The starting design was a 117-residue nanobody directed at a metal-sulfur cluster assembly factor from Terriglobus.

Target sequence: MLSEAEVLEALRVCYDPELRVNIVDMGRVQSVHVAVDTEAPGNDRRVKVTVDLLPREEQQDAMLSALITNRLLGIYQISRTTVNLLEEPAWSPERMSDAARRELSKQRGLIQLGN

Starting design: QVQLQESGGGLVQPGGSLRLSCAASGSLASVIASGWYRQAPGKQREPVAISIEGEAPKYAEPVKGRFTISRDNAQNKVYLQMNSLKPEDTAVYYCWLLERGSTTPSWGQGTQVTVSS

Backbone model:
Amino acid sequence: MLSEAEVLEALRVCYDPELRVNIVDMGRVQSVHVAVDTEAPGNDRRVKVTVDLLPREEQQDAMLSALITNRLLGIYQISRTTVNLLEEPAWSPERMSDAARRELSKQRGLIQLGN
Amino acid sequence: QVQLQESGGGLVQPGGSLRLSCAASGSLASVIASGWYRQAPGKQREPVAISIEGEAPKYAEPVKGRFTISRDNAQNKVYLQMNSLKPEDTAVYYCWLLERGSTTPSWGQGTQVTVSS
């Protein structure tokens, strides 16, 4: 069965369009939940996936939700994807991994942290 | 990968209207999301409108009620109708499309909109 860690890894190709950092290292993904999709036709081996996304900005949140959905639709084991945009907490730069911070430092001048 | 070209920008007086067009090099049948961003001189690029398949369009607060996103699948075009234009709408406008299976949007080259009396 497809694992939550495997789904999270699959999301690392989804990039924030303004920061150009993947959404996992950015800390936008709060959690991933994977469960067997018992309502899928003809086979109980497919899974439904829920991605809990921390909010940042309404239109960007919608765009990232589309990117996440599009990425997971390409995984044949996944029969349903739900992106759950959380009401709180809002994303903050403190959630970025060390890798994401190094990537932003390399880009220098693309953003100002804390803006 | 779809190639995009914006058109329909120009100089317009405050209160006027423009219709931006985004021509795609291929079919829109595989496009699950589309939208418009804009960038004013000296500012960061900001979202304007987004259309996601199966959902109502969303708009940035400064343009709500004035701008409308739409698309024409037969002509492979996405549109941004801009009414009641204001000087603060002056920017380069970029369209983007996200195809099914892609993790990177395709972006256009931009079209200049200038609102000045």

All structures and binding outcomes here were computed, not measured in a laboratory. Numbering runs sequentially along each chain and follows no antibody scheme.

The binder lay against a mostly helical surface. Its framework residues P47, V48 and A49, with CDR2 residue Y59, gathered around target Q59, while I50, I52 and K58 of CDR2 covered target A62. In CDR3, W96, L98 and P105 rested on the nonpolar patch of target M63, A66 and L67, and E99, G101 and S102 made backbone hydrogen bonds with target N70.

## Trial 1

In predicted binding, I32Y/I52W/K58R was about level with the starting design, which remained the running best. In CDR1, Y32 extended from target N70 to A66, T69 and L73. Binder position 52 moved from target A62 to A66, R58 only grazed A62, and binder L98 lost its contact with A66. Gains and losses may have cancelled.

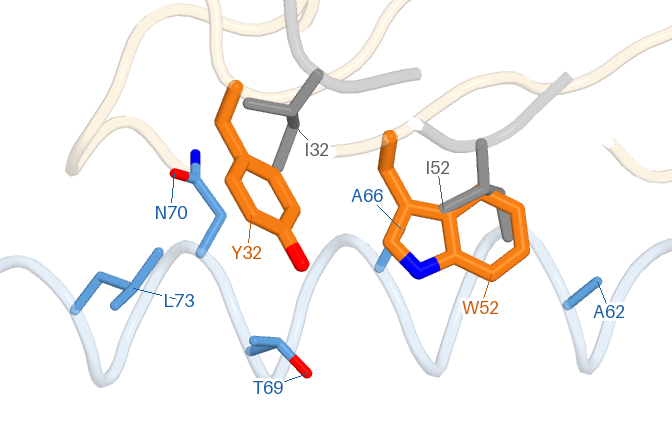
I32Y and I52W, with old side chains gray, new ones orange, and target A62, A66, T69, N70 and L73 blue. Each close-up shows one of several predicted models, with close polar atoms joined by dashes; the text follows the consensus of the predictions, so the two can differ.

## Trial 2

L98N/R100E/T103Q gave a worse predicted binder. In CDR3, L98 had rested on target A66 and L67, R100 had brushed N70, and T103 had met V13 and R71. The variant could not be placed reliably. A polar asparagine may suit the nonpolar patch poorly, though its effect was not isolated.

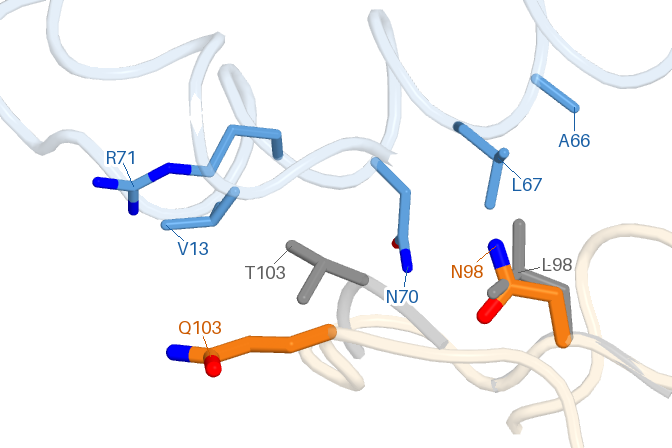
T103Q and L98N laid onto the earlier pose, with target V13, A66, L67, N70 and R71.

## Trial 3

Computed against the running best, I52F/G101S/T103Q was negative for binding. The original residues had contacted target A62, N70 and the V13 and R71 pair, respectively, but the variant's position was uncertain. T103Q recurred from trial 2, making it a suspect without establishing blame.

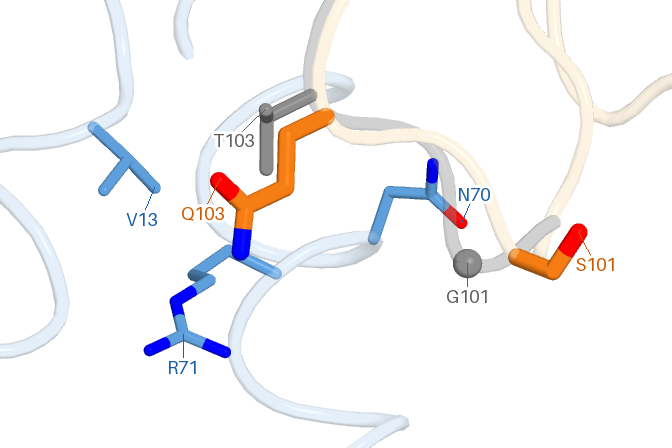
T103Q and G101S laid onto the earlier pose, with target V13, N70 and R71.

## Trial 4

For L98W alone, the predicted binding outlook was negative. Leucine had fitted against target A66 and L67, whereas tryptophan yielded no dependable binding arrangement. Its double ring was probably too bulky for that space.

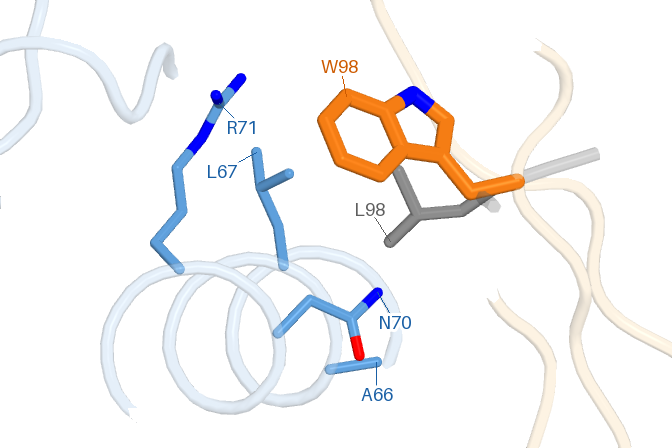
L98W beside target A66, L67, N70 and R71.

## Trial 5

When Y59K was examined, modelled binding was diminished. The binder's tyrosine had made a backbone hydrogen bond with target Q59, and the variant had no trustworthy placement. Lysine keeps the same backbone atoms, so the ring may have helped support the local structure.

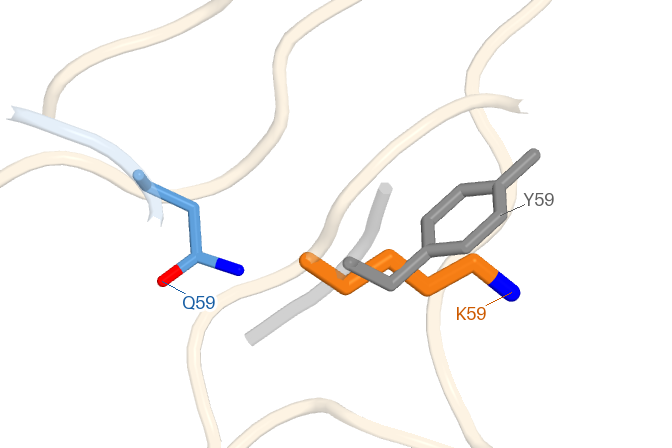
Binder Y59K beside target Q59.

## Trial 6

Bearing S34M, the binder was expected to bind about as strongly, and the substitution was not kept. Neither serine nor methionine at this CDR1 position touched the target consistently.

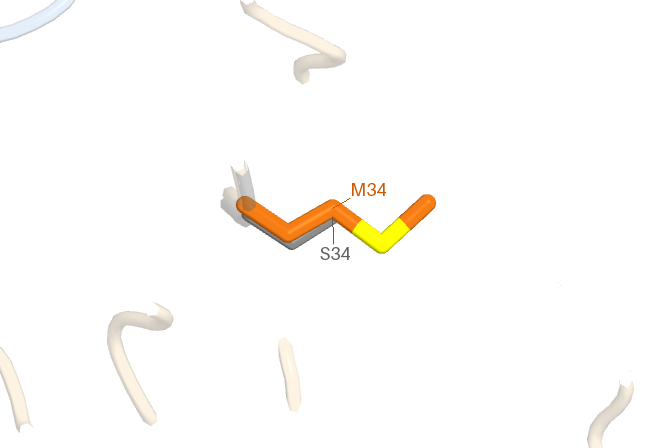
S34M, with no target residue close enough to draw.

## Trial 7

G101Q/T103V made the binder superior in predicted binding and became the running best. Binder Q101 kept the backbone hydrogen bond with target N70, and V103 still met target V13 and R71. Valine replaces threonine's hydroxyl with a methyl, which may better suit V13 and the aliphatic stem of R71, although either substitution could have been responsible.

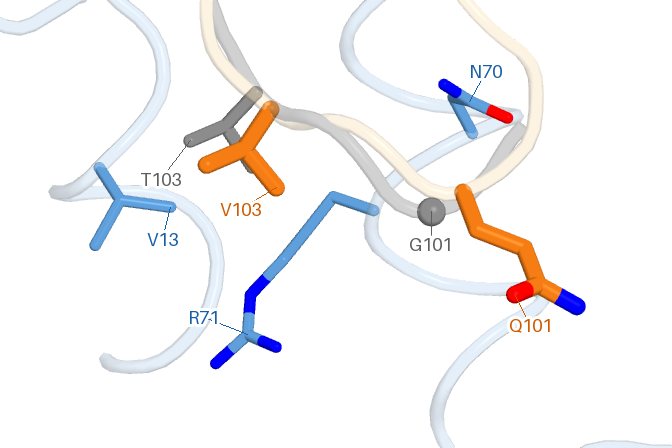
T103V and G101Q with target V13, N70 and R71.

## Trial 8

P105D produced a far worse predicted binder. The CDR3 proline had lain against target M63 and L67, and the variant could not be positioned with confidence. Aspartate presumably brought an unpaired charge to a nonpolar surface while removing proline's restraint on the loop.

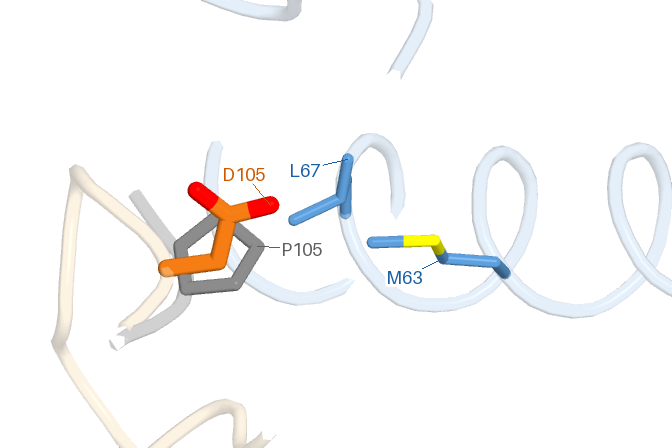
P105D laid onto the earlier pose, with target M63 and L67.

## Trial 9

For L98F/S102A/P105L, the computed outcome was strongly negative. Binder L98 and P105 had covered target M63, A66 and L67, with S102 bonded to N70; no reliable complex emerged afterwards. All three replacements were nonpolar, suggesting that shape mattered here as well as hydrophobicity.

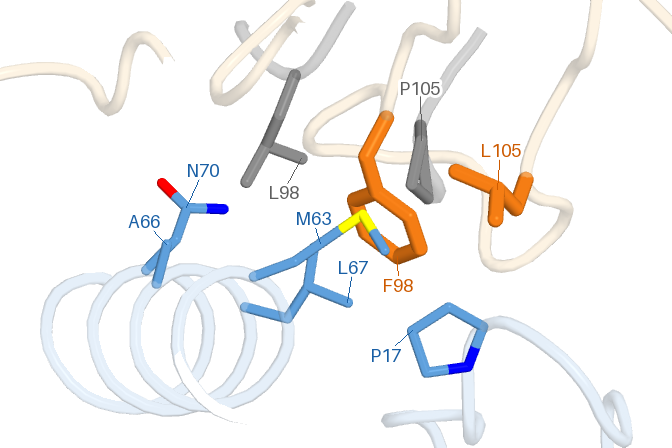
L98F and P105L with target P17, M63, A66, L67 and N70.

## Trial 10

The modelled outlook for I32Y alone was positive, and it was carried forward. This CDR1 side chain shifted from target N70 to A66, while binder Q101 lost its backbone hydrogen bond with N70. The ring may have covered the small alanine well enough to outweigh that loss.

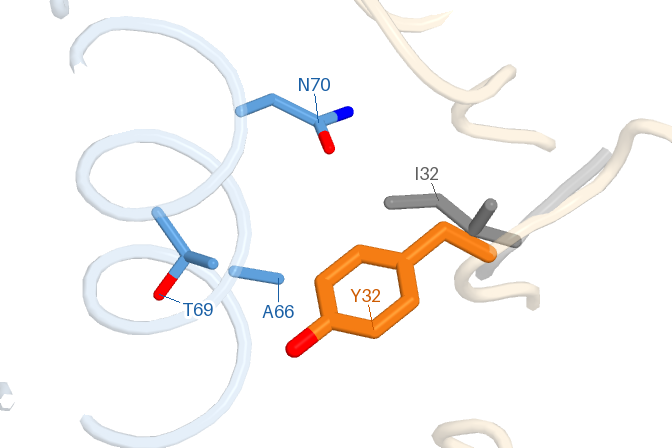
I32Y with target A66, T69 and N70.

## Trial 11

The reversion Q101G left predicted binding essentially unaffected, so Q101 stayed. Glycine restored the backbone hydrogen bond with target N70, which glutamine had only skimmed. That particular bond apparently offered little net benefit.

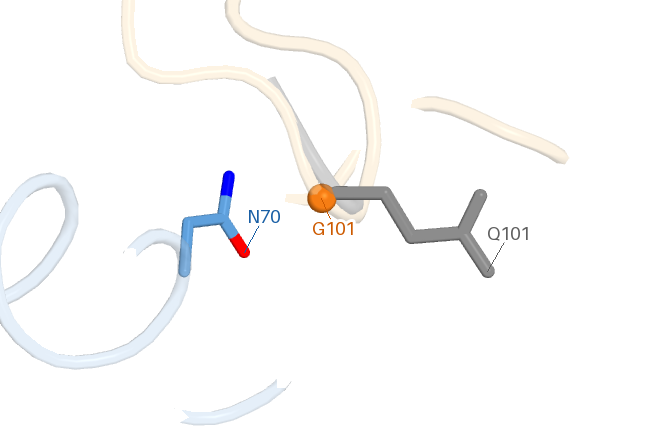
Q101G beside target N70.

## Trial 12

With E53R, the binder was predicted to bind far less strongly. Neither residue at this CDR2 position made lasting contact with the target, and binder Y37 newly met target M63. The contacts did not explain the cost of this charge reversal.

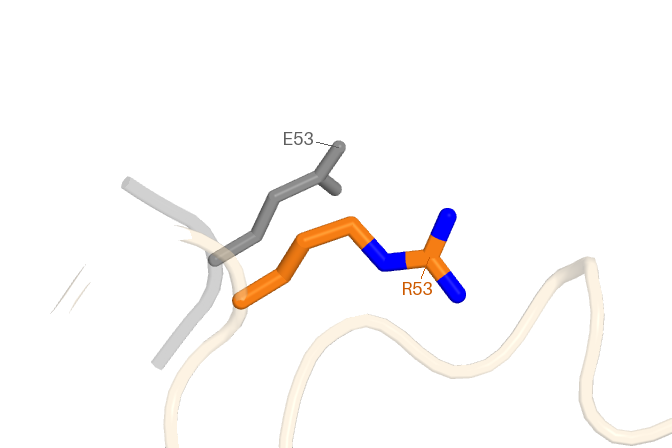
E53R, with no target residue near enough to show.

## Trial 13

In modelled binding, Y32V/S102Y was superior to the running best and replaced it. Binder V32 gave up target A66 and only brushed N70, while Y102 retained the backbone hydrogen bond with N70. Binder I50 gained a backbone hydrogen bond with target Q59, perhaps reflecting better seating, but neither substitution could be credited alone.

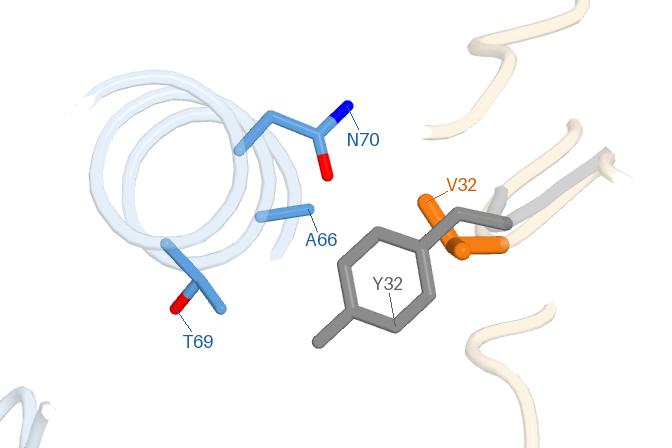
Y32V with target A66, T69 and N70.

## Trial 14

Y59W/W96Y/E99S was predicted to be a far worse binder. Previously, binder Y59 had grazed target Q59, W96 had covered M63, and E99 had made a backbone hydrogen bond with N70. The variant's placement was unreliable. Shrinking the ring over the methionine was one possible cause among the three changes.

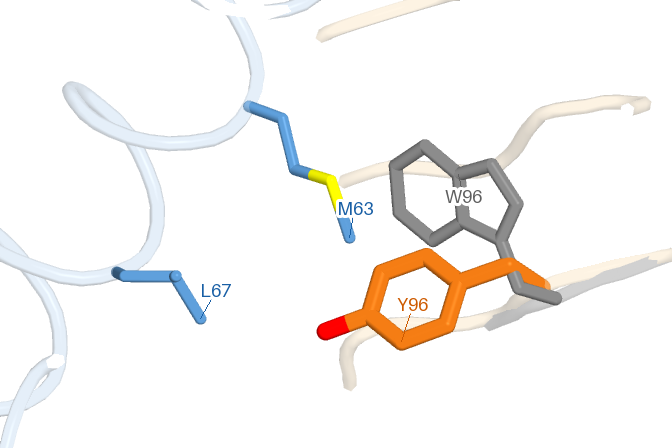
W96Y laid onto the earlier pose, with target M63 and L67.

## Trial 15

Computed against the running best, V32I/I52V/Y102S came out about flat and was not retained. Binder I32 lightly touched target A66 and N70, and the shorter V52 loosened contact with target A62. Binder S102 kept the backbone hydrogen bond with target N70 and Q101 regained its own, so small changes may have balanced.

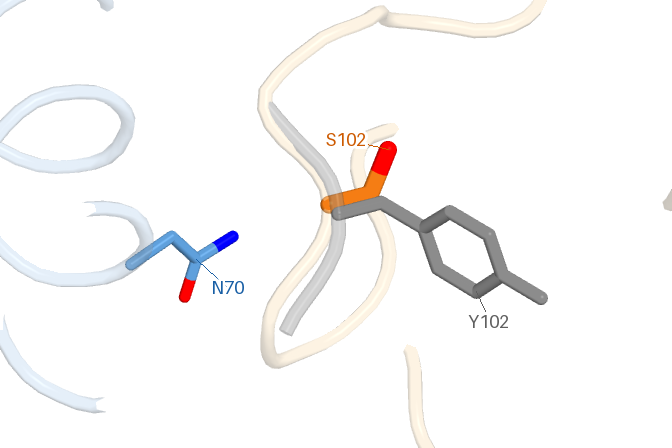
Y102S beside target N70.

## Trial 16

The predicted outlook for I50P/R100Y/Q101E was strongly negative. Binder P50 still touched target Q59 but lost A62 and M63. The backbone hydrogen bonds from binder positions 48, 49 and 50 to Q59 vanished, as did a salt bridge between binder K58 and target E58. Proline lacks an amide hydrogen and may have distorted the strand.

In CDR3, Y100 skimmed target N70 and L73, and E101 made no consistent contact. New contacts from binder Y37 to target M63 and binder Y59 to target Q59 did not compensate.

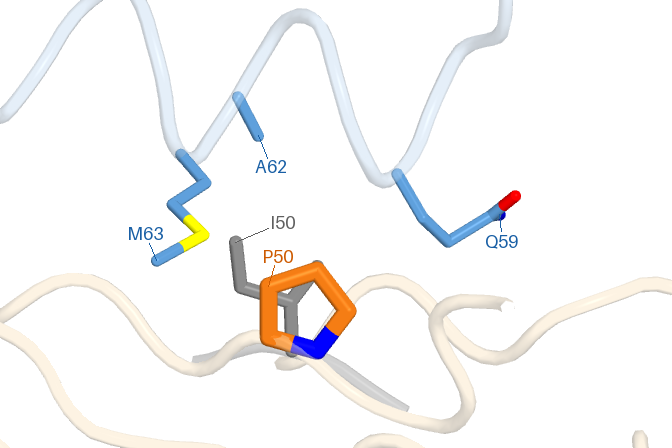
I50P with target Q59, A62 and M63.

## Trial 17

L28I/I52V/A56S enhanced predicted binding, and all three substitutions were kept. Binder positions 28 and 56 had no persistent target contact before or after, and V52 eased away from target A62. Binder K58 lost its salt bridge with target E58, and P105 lost target M63. These contacts did not account for the gain.

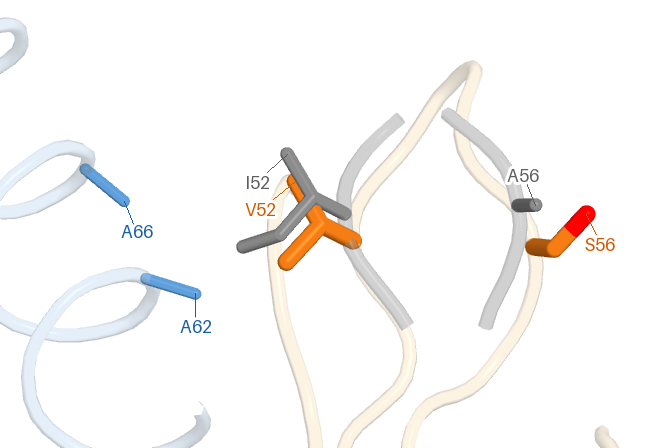
I52V and A56S with target A62 and A66.

## Trial 18

Bearing V32I/Y102R, the binder was expected to bind far less strongly. Yet binder I32 made fuller contact with target N70, R102 kept the backbone hydrogen bond there, and binder K58 gained target A62. Added positive charge in the region of target R71 might have been unfavorable, but the contacts showed no clear cause.

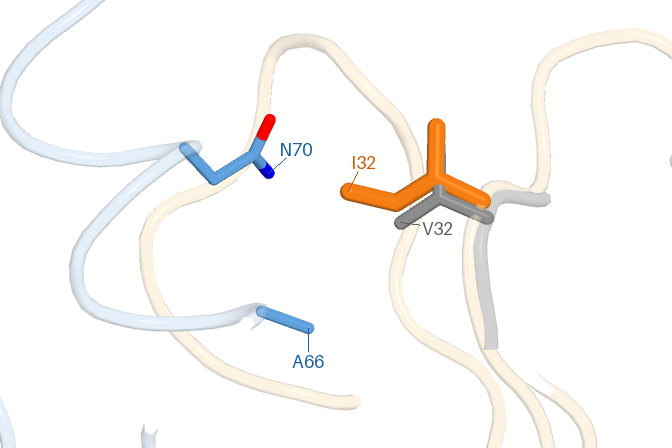
V32I with target A66 and N70.

## Trial 19

Y59K, tried in this newer background, was inferior to the running best in predicted binding. Tyrosine's light touch on target Q59 disappeared, while binder P105 regained target M63. With so little direct contact lost, a structural role for the ring again seemed plausible.

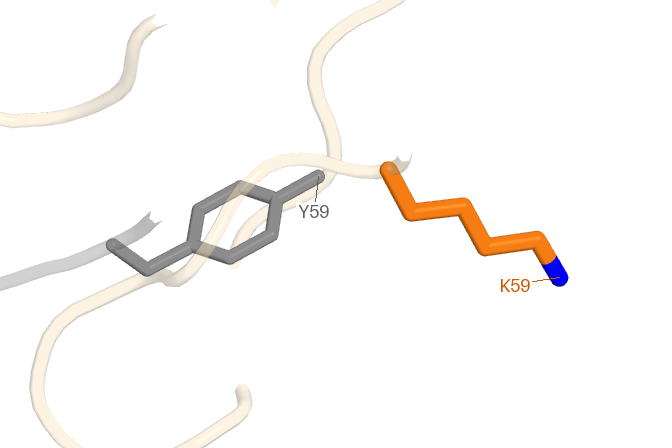
Y59K, with the old binder laid onto the new pose and no target residue close enough to draw.

## Final design

The overall best came from trial 17 and carried L28I/I32V/I52V/A56S/G101Q/S102Y/T103V. Its predicted binding was far better than that of the start, and its interface was modelled with confidence.

Final sequence: QVQLQESGGGLVQPGGSLRLSCAASGSIASVVASGWYRQAPGKQREPVAISVEGESPKYAEPVKGRFTISRDNAQNKVYLQMNSLKPEDTAVYYCWLLERQYVTPSWGQGTQVTVSS

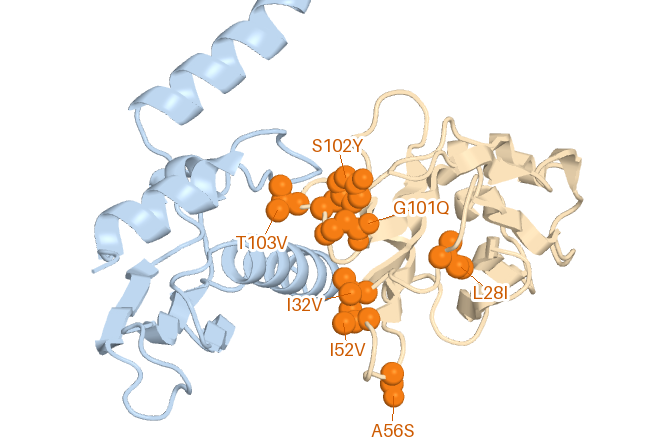
The final complex, with the target pale blue, the binder pale orange and side chains that differ from the start as orange spheres.

## What the predictions favored

The predictions favored a closely fitted nonpolar center: binder I50 on target A62 and M63, W96 and W107 on M63, L98 on A66 and L67, and P105 on L67. Backbone hydrogen bonds flanked it, from binder V48, A49 and I50 to target Q59, and from binder E99, R100 and Y102 to target N70. These stretches probably needed side chains that preserved their conformation. In the framework, Y37 also hydrogen-bonded with target E18, while R45 sat near the like-charged target R20, a possible liability.

Gains came from uncharged substitutions around that center, mostly in combinations, ending with valines at binder positions 32, 52 and 103 and tyrosine at 102. The predictions disfavored tryptophan at binder position 98, aspartate at 105, lysine at 59 and arginine at 53, each tested alone. Proline at 50, tyrosine at 96, arginine at 102 and glutamine at 103 appeared only in losing combinations, so the case against each was less certain.